# Reshaping a minibinder against a bacterial cell wall hydrolase

A loop tyrosine is the landmark of this site on a bacterial cell wall hydrolase. Our starting design, an 81-residue minibinder, meets it with both a loop and a helix.

Target: MKVVLILDEFLKIPYNAKRYPRKKRVIDVFKGANCQLFVYEFLRCNGYDIPFDYRSSGLWEDQKFTKRVKSLKPFDILFFNKTSNSYGAHLGIYIGSDKVIHLSRVAGYAAVWGMEEFKKYDRYKYFLGAKRLKQKKV

Starting binder: NAVQMLQQFAQMSQQQLEQLFASMSDKQLDKMADIVNGLDPDGDIEDEELAKMIEDPGIQQLIMLAQRILRDLQRARDAAR

Structure prediction before any mutation:
């Protein structure tokens, strides 16, 4: 399970707001995803068990499967929004070296951005923080 | 109409929303969850009134409350199976 090979295919996934986390797992993420579905499927492809379908505010408030962290590590889930509110917050995955993989309507396809790129957009200007899965990567 | 739905929910207490959603069939509950979860600022919301409405902090809190209730009911239903 190599991140580089999966990452290349993930960069071809188009944004689709209608394909979001739901109780029944979306099997073919490569036909499109929103930011949250992309994050969950990226984590699953990297060996994490994702037993939830939270939207962004639910994930931000979750204390069962995730914890808030102040120091970033690879696979941390990062939250960006127009305000400091967690409603509809945009999600990405920290991949080290100040870089984030995410799937956004702005980019249209999955992309790797530096952390400072998010500040260029009013929609992403607030970095709410990071959440870490309590489970260890298998 | 999603605008009218949110306006109706805004006039209800949390207990009233819980009772409304709890009275739904499994299919109705899943359909309602899809509608509420589809209210996403990153989405292509064609209704300009709805798009403006979901920018209101009070409406955002209402949507978050509805999402939590629907999720809890769906989980309780599935755990009973």
């Amino acid at each position: 399970m190599k991140v580089v090979l999966i990452l290349d295919e993930f960069l071809k996934i188009p944004y689709n707001a209608k394909r979001y986390p739901r109780k029944k797992r979306v099997i073919d993420v490569f036909k499109g995803a929103n930011c949250q579905l992309f994050v969950y499927e990226f984590l699953r492809c990297n060996g994490y068990d994702i037993p939830f379908d939270y939207r962004s505010s639910g994930l931000w408030e979750d204390q069962k499967f995730t914890k808030r962290v102040k120091s970033l590590k690879p696979f941390d889930i990062l939250f960006f929004n127009k305000t400091s509110n967690s409603y509809g917050a945009h999600l990405g995955i920290y991949i080290g070296s100040d870089k984030v993989i995410h799937l956004s309507r702005v980019a249209g396809y999955a992309a790797v951005w530096g952390m400072e790129e998010f500040k260029k957009y009013d929609r992403y200007k607030y970095f709410l923080g990071a959440k870490r899965l309590k489970q260890k990567k298998v | 109409n999603a605008v009218q739905m949110l306006q109706q929910f805004a006039q209800m207490s949390q207990q009233q929303l819980e009772q409304l959603f709890a009275s739904m069939s499994d299919k109705q509950l899943d359909k309602m969850a899809d509608i509420v979860n589809g209210l996403d600022p990153d989405g292509d919301i064609e209704d300009e009134e709805l798009a403006k409405m979901i920018e209101d902090p009070g409406i955002q809190q209402l949507i978050m409350l509805a999402q939590r209730i629907l999720r809890d009911l769906q989980r309780a239903r599935d755990a009973a199976r």

That tyrosine is target Y87. Nearby, aspartates in the binder loop pair with target R55, R105 and R123. All structures and binding outcomes here come from computation, and none has been measured. Each round makes substitutions in the working design, the best binder so far.

## Round 1: L39K and E55L

Loop residue L39 makes a backbone hydrogen bond to target Y87, while E55 in helix 4 grazes target K82. With these substitutions, predicted affinity is lower, and the starting design stays. No reliable pose emerges, so contacts cannot explain the loss.

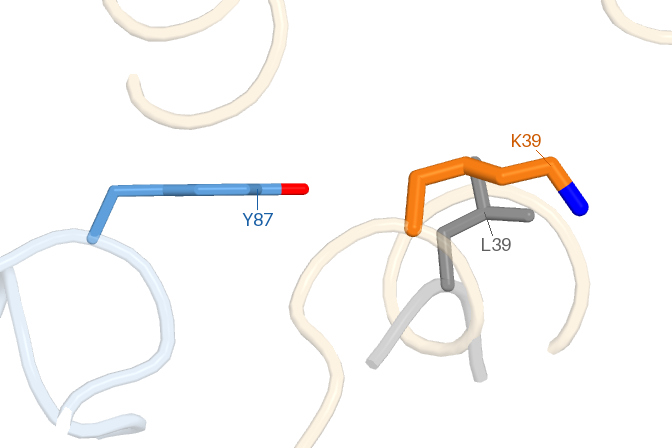
Binder L39K beside target Y87, with the old side chain gray, the new one orange and target residues blue. These views use one predicted model apiece and draw its polar contacts as dashes; the text goes by what most predictions agree on, which may be fewer bonds.

## Round 2: G38K and L39P

G38 in helix 3 brushes target Y20 and R55, and L39 bonds to target Y87. The modelled interface improves, and both substitutions are kept. K38 rests against target Y20, P39 preserves the backbone bond, and binder Q60 gains a hydrogen bond to target N85. Added packing, a loop stiffened by proline, or both may be responsible.

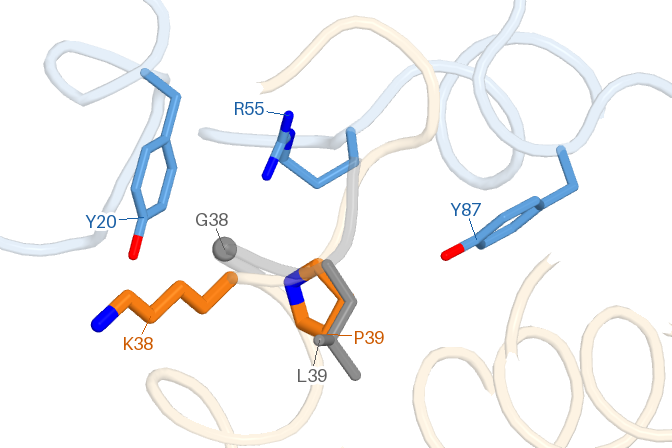
Binder G38K and L39P with target Y20, R55 and Y87.

## Round 3: P39K and Q60L

P39 bonds to target Y87, while Q60 in helix 5 lies against that tyrosine and hydrogen-bonds to target N85. This variant is expected to be a much weaker binder and is dropped. K39 hardly reaches Y87, and L60 keeps its packing without the hydrogen bond. Losing these polar anchors probably outweighs the salt bridges gained elsewhere.

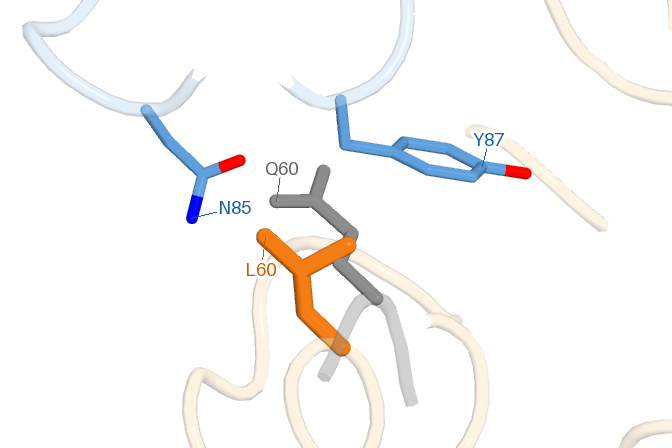
Binder Q60L with target N85 and Y87.

## Round 4: D42E, D44L, E46K and Q60E

In the loop, D42 pairs with target R123, D44 pairs with target R105, and E46 skims target K18. Q60 contacts target N85 and Y87. The combination is predicted to destabilize the complex severely, leaving the working design unchanged. The binder cannot be placed with confidence. Plausibly, a less acidic loop is a poorer match for this basic patch.

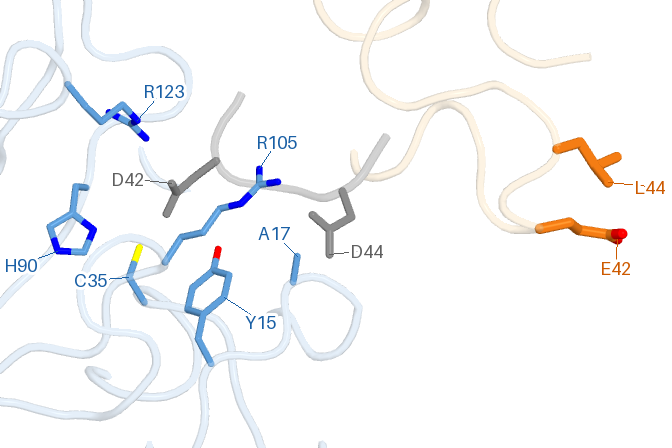
Binder D42E and D44L, laid onto the earlier design's pose, near target Y15, R105 and R123.

## Round 5: G43D, I45N, E49K and M53A

Loop residue G43 lightly touches target Y15, A17 and R105. I45 in the loop and E49 and M53 in helix 4 have no lasting target contact. Predicted affinity is higher, and all four substitutions carry forward.

D43 packs against target A17 and makes a backbone hydrogen bond to target R105, while the others remain off the interface. Another acid may suit these basic surroundings, but its contribution is not isolated.

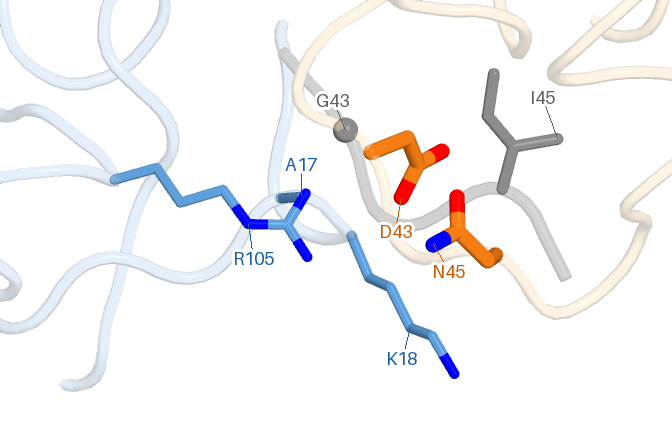
Binder G43D and I45N with target A17, K18 and R105.

## Round 6: D40M and E46D

Loop residue D40 lies against target R55 and forms a salt bridge with it, and E46 now pairs with target K18. The modelled interface deteriorates, so neither substitution is kept. M40 packs against target Q36, R55 and G88, while the shorter D46 scarcely reaches K18. Extra packing apparently cannot repay the lost charge pairs.

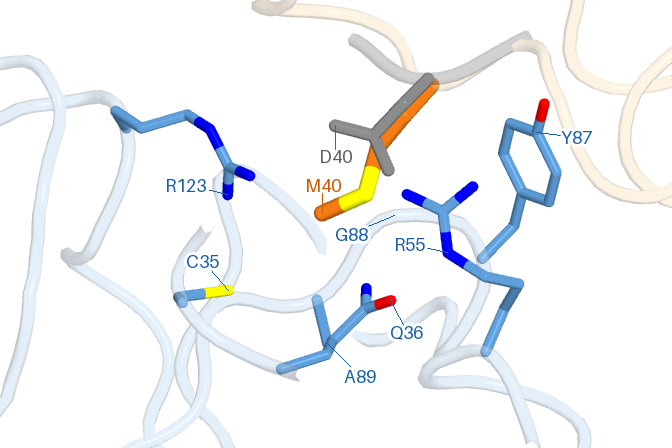
Binder D40M among target Q36, R55, Y87 and G88.

## Round 7: N37S, D40L, D43E and E46D

N37 in helix 3 meets target R55 through packing and a backbone hydrogen bond. D40 also holds R55, D43 contacts target A17 and R105, and E46 pairs with target K18. Predicted affinity is far lower, and the set is discarded. No dependable pose is available, though disturbing these partners of R55 together is a plausible cause.

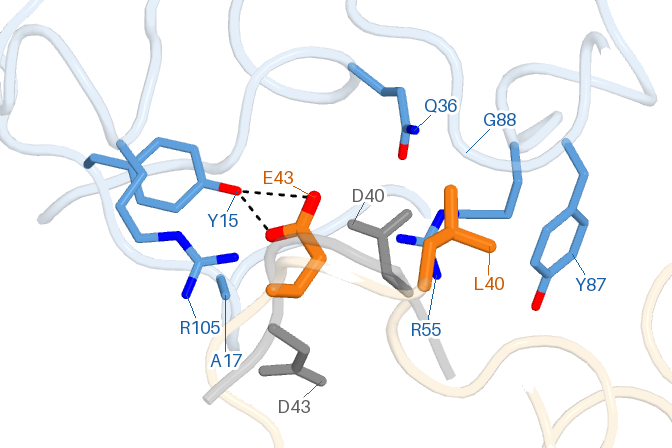
Binder D40L and D43E with target A17, Q36, R55 and R105.

## Round 8: K38F and Q67L

K38 leans on target Y20, and Q67 in helix 5 hydrogen-bonds to target S57. We expect a much weaker binder from this pair, so the working design stands. The new pose is uncertain. Leucine's side chain cannot replace glutamine's hydrogen bond, which may matter, but the bulky phenylalanine could also contribute.

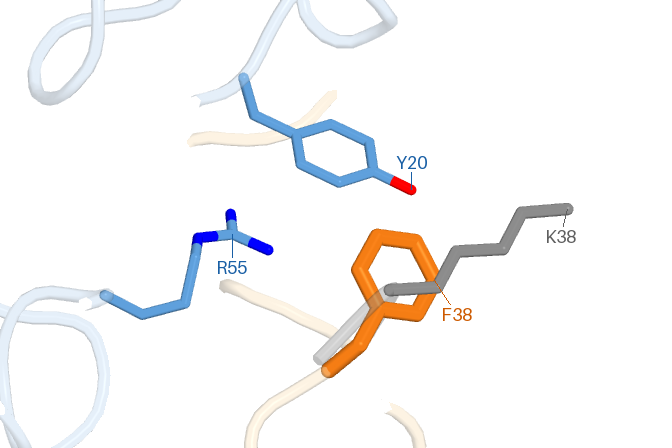
Binder K38F beside target Y20 and R55.

## Round 9: D42Y, D43Y, E46Q and I63A

D42 engages target R105 and R123, D43 meets target A17 and R105, and E46 pairs with target K18. I63 in helix 5 rests on target Y87. The modelled interface deteriorates sharply, and nothing is retained.

Y42 packs against target N81, K82, G88 and R123, Y43 only grazes A17, and Q46 disengages. A63 still meets Y87, but binder Q60 loses its bond to target N85. Stripping negative charge from the loop likely costs more than the rings supply.

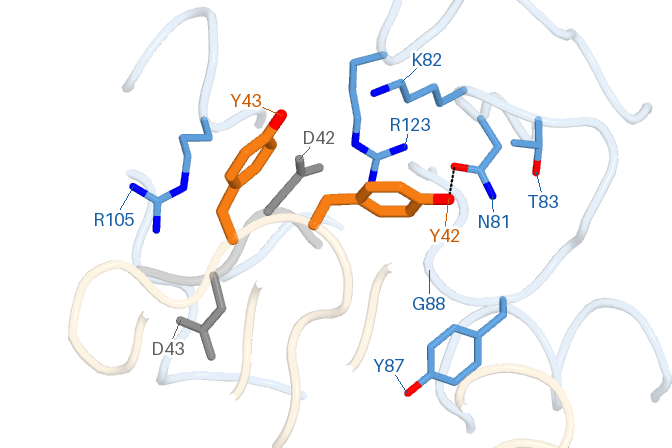
Binder D42Y and D43Y, with the old binder laid onto the new pose, near target N81, K82, R105 and R123.

## Round 10: D43Q and M64Y

D43 contacts target A17 and R105, while M64 in helix 5 nestles against target S57 and Y87. These substitutions are predicted to destabilize the complex greatly and are set aside. No trustworthy pose results. A rigid ring may fit badly where flexible methionine sits, or the missing loop charge may be the problem.

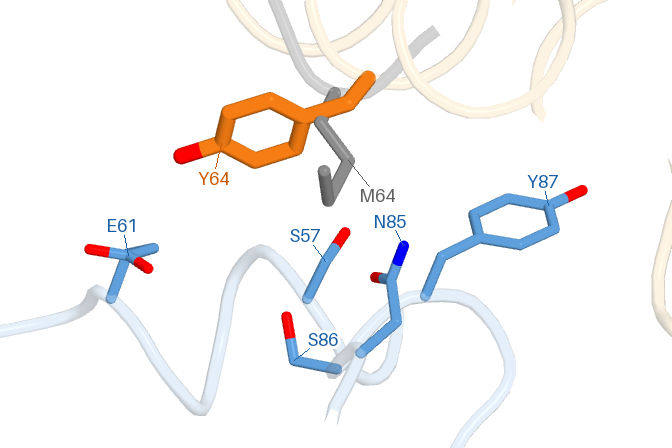
Binder M64Y with target S57, E61 and Y87.

## Round 11: P39E, D40W, M64L and R71F

P39 bonds to target Y87, D40 pairs with target R55, and M64 touches target S57 and Y87. R71 in helix 5 lies on target Y54. Predicted affinity is lower, and the variant is dropped.

The binder shifts. F71 packs against target F52, D53 and Y54, and W40 takes over the backbone bond to Y87 as E39 disengages. L64 makes only slight contact, and binder P41 leaves target Y87 and G88. The new aromatic packing seems insufficient to offset these losses and the missing salt bridge.

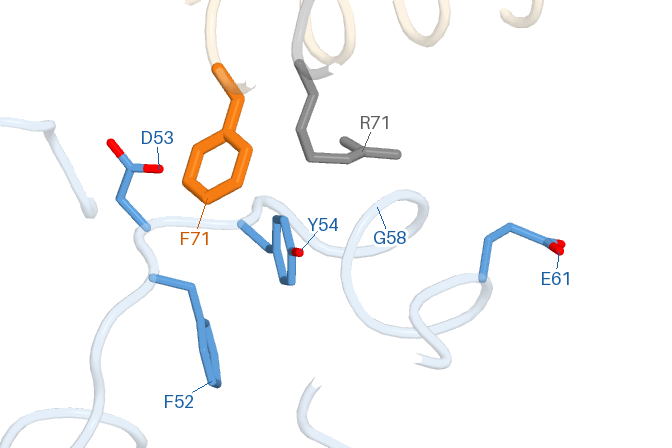
Binder R71F with target F52, D53 and Y54.

## Round 12: P39K and I54F

P39 makes its backbone bond to target Y87, which I54 in helix 4 just brushes. The result is expected to be a far weaker binder and is not kept. K39 retains the bond and F54 stays marginal, but binder K38 leaves target Y20, binder P41 leaves Y87, and binder D42 loses its backbone bond to target R105. Proline may help position its neighbors, although F54 could also disturb them.

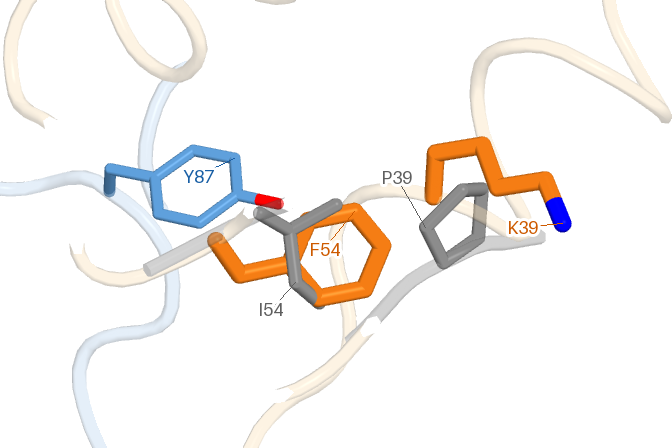
Binder P39K and I54F beside target Y87.

## Round 13: D34N, P39R, D42Q and I54L

D34 in helix 3 now only skims target Y20. P39 bonds to target Y87, I54 grazes it, and D42 engages target R105 and R123. Predicted affinity is much lower, so the working design stays.

N34 and L54 remain peripheral, and R39 keeps the backbone bond. Q42 packs against target G88 and H90 and bonds to the G88 backbone. Although binder D43 gains a salt bridge to target R55, losing the R123 pairing and the proline probably counts for more.

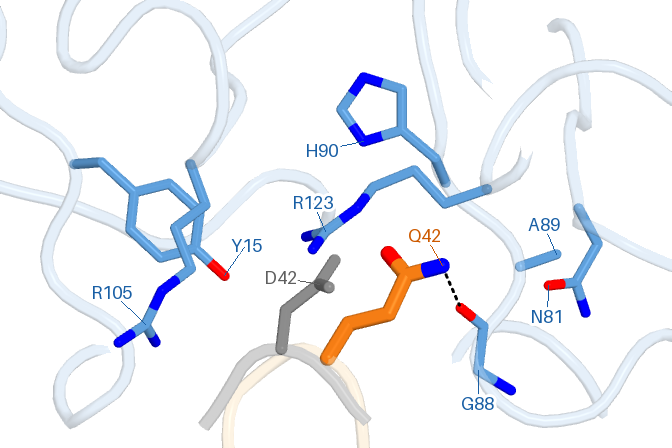
Binder D42Q with target G88, H90, R105 and R123.

## Round 14: A33S and A66L

Neither A33 in helix 3 nor A66 in helix 5 touches the target consistently. The pair is predicted to stabilize the complex and joins the working design. S33 and L66 also lack steady contact, and binder K38 loses its packing on target Y20, so contacts do not explain the gain. An effect on the binder's own fold is possible.

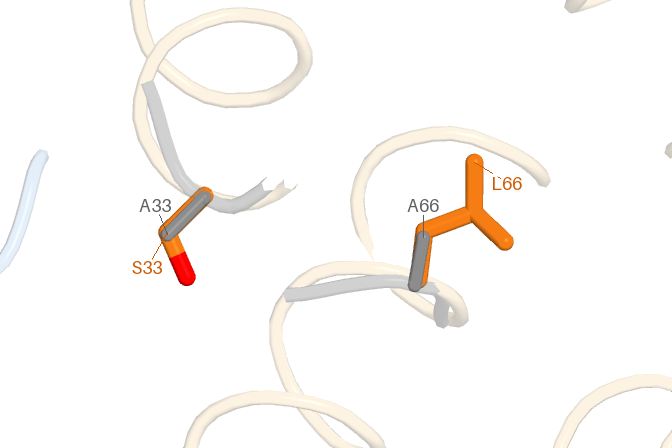
Binder A33S and A66L, with no target residue close enough to be drawn.

## Round 15: K38M and N45E

K38 now merely brushes target Y20 and R55, and loop residue N45 has no persistent target partner. The modelled interface deteriorates markedly, and both substitutions are discarded. M38 grazes Y20, E45 stays clear, and binder D42 gains packing on target Y15. These small changes leave the large loss unexplained.

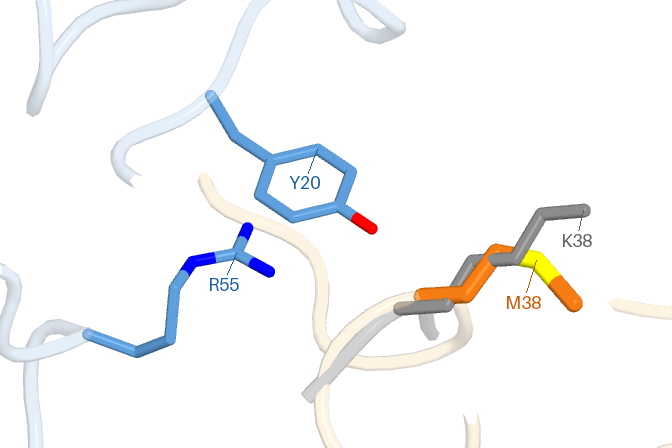
Binder K38M near target Y20 and R55.

## Round 16: D40N and Q67R

D40 pairs with target R55 and now also hydrogen-bonds to target Q36, while Q67 bonds to target S57. This variant is expected to be a weaker binder and is not adopted. N40 hydrogen-bonds to R55, R67 brings positive charge against that same arginine, and binder N37 loses its packing there. Exchanging charge attraction for repulsion is the likely cost.

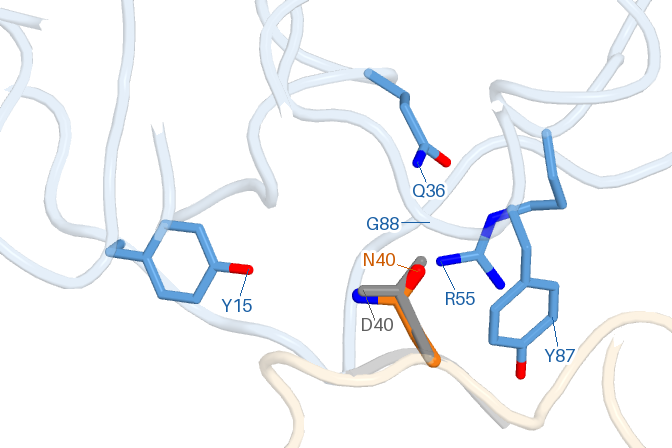
Binder D40N with target Q36, R55 and Y87.

## What this target wants from a binder

The best design comes from round 14 and carries A33S, G38K, L39P, G43D, I45N, E49K, M53A and A66L. Its predicted affinity is far higher than the starting design's, and its interface is modelled with confidence.

Final binder: NAVQMLQQFAQMSQQQLEQLFASMSDKQLDKMSDIVNKPDPDDDNEDEKLAKAIEDPGIQQLIMLLQRILRDLQRARDAAR

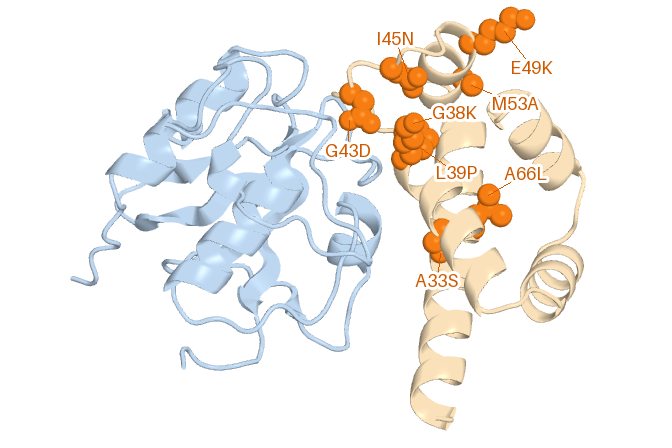
The final complex, with the target pale blue, the binder pale orange and side chains that differ from the start as orange spheres.

The predictions favor an acidic binder loop facing the target's basic residues. Binder D40, D42, D44 and E46 pair with target R55, R123, R105 and K18, respectively. Binder N37 and D43 add backbone hydrogen bonds to target R55 and R105.

Around target Y87, they favor prolines at binder positions 39 and 41, glutamine at 60, and the nonpolar I63 and M64. Further along helix 5, neutral Q67 bonds to target S57. The charge preference then reverses, as binder R68 and R71 pair with target E61, and binder R75 with target D62.

Every round combines substitutions, so preferences at single positions remain inferences. Within that limit, the predictions favor keeping lysine at binder position 38 and avoiding charged residues at 39, neutral or bulky replacements for the loop acids, and a positive side chain at 67, beside target R55.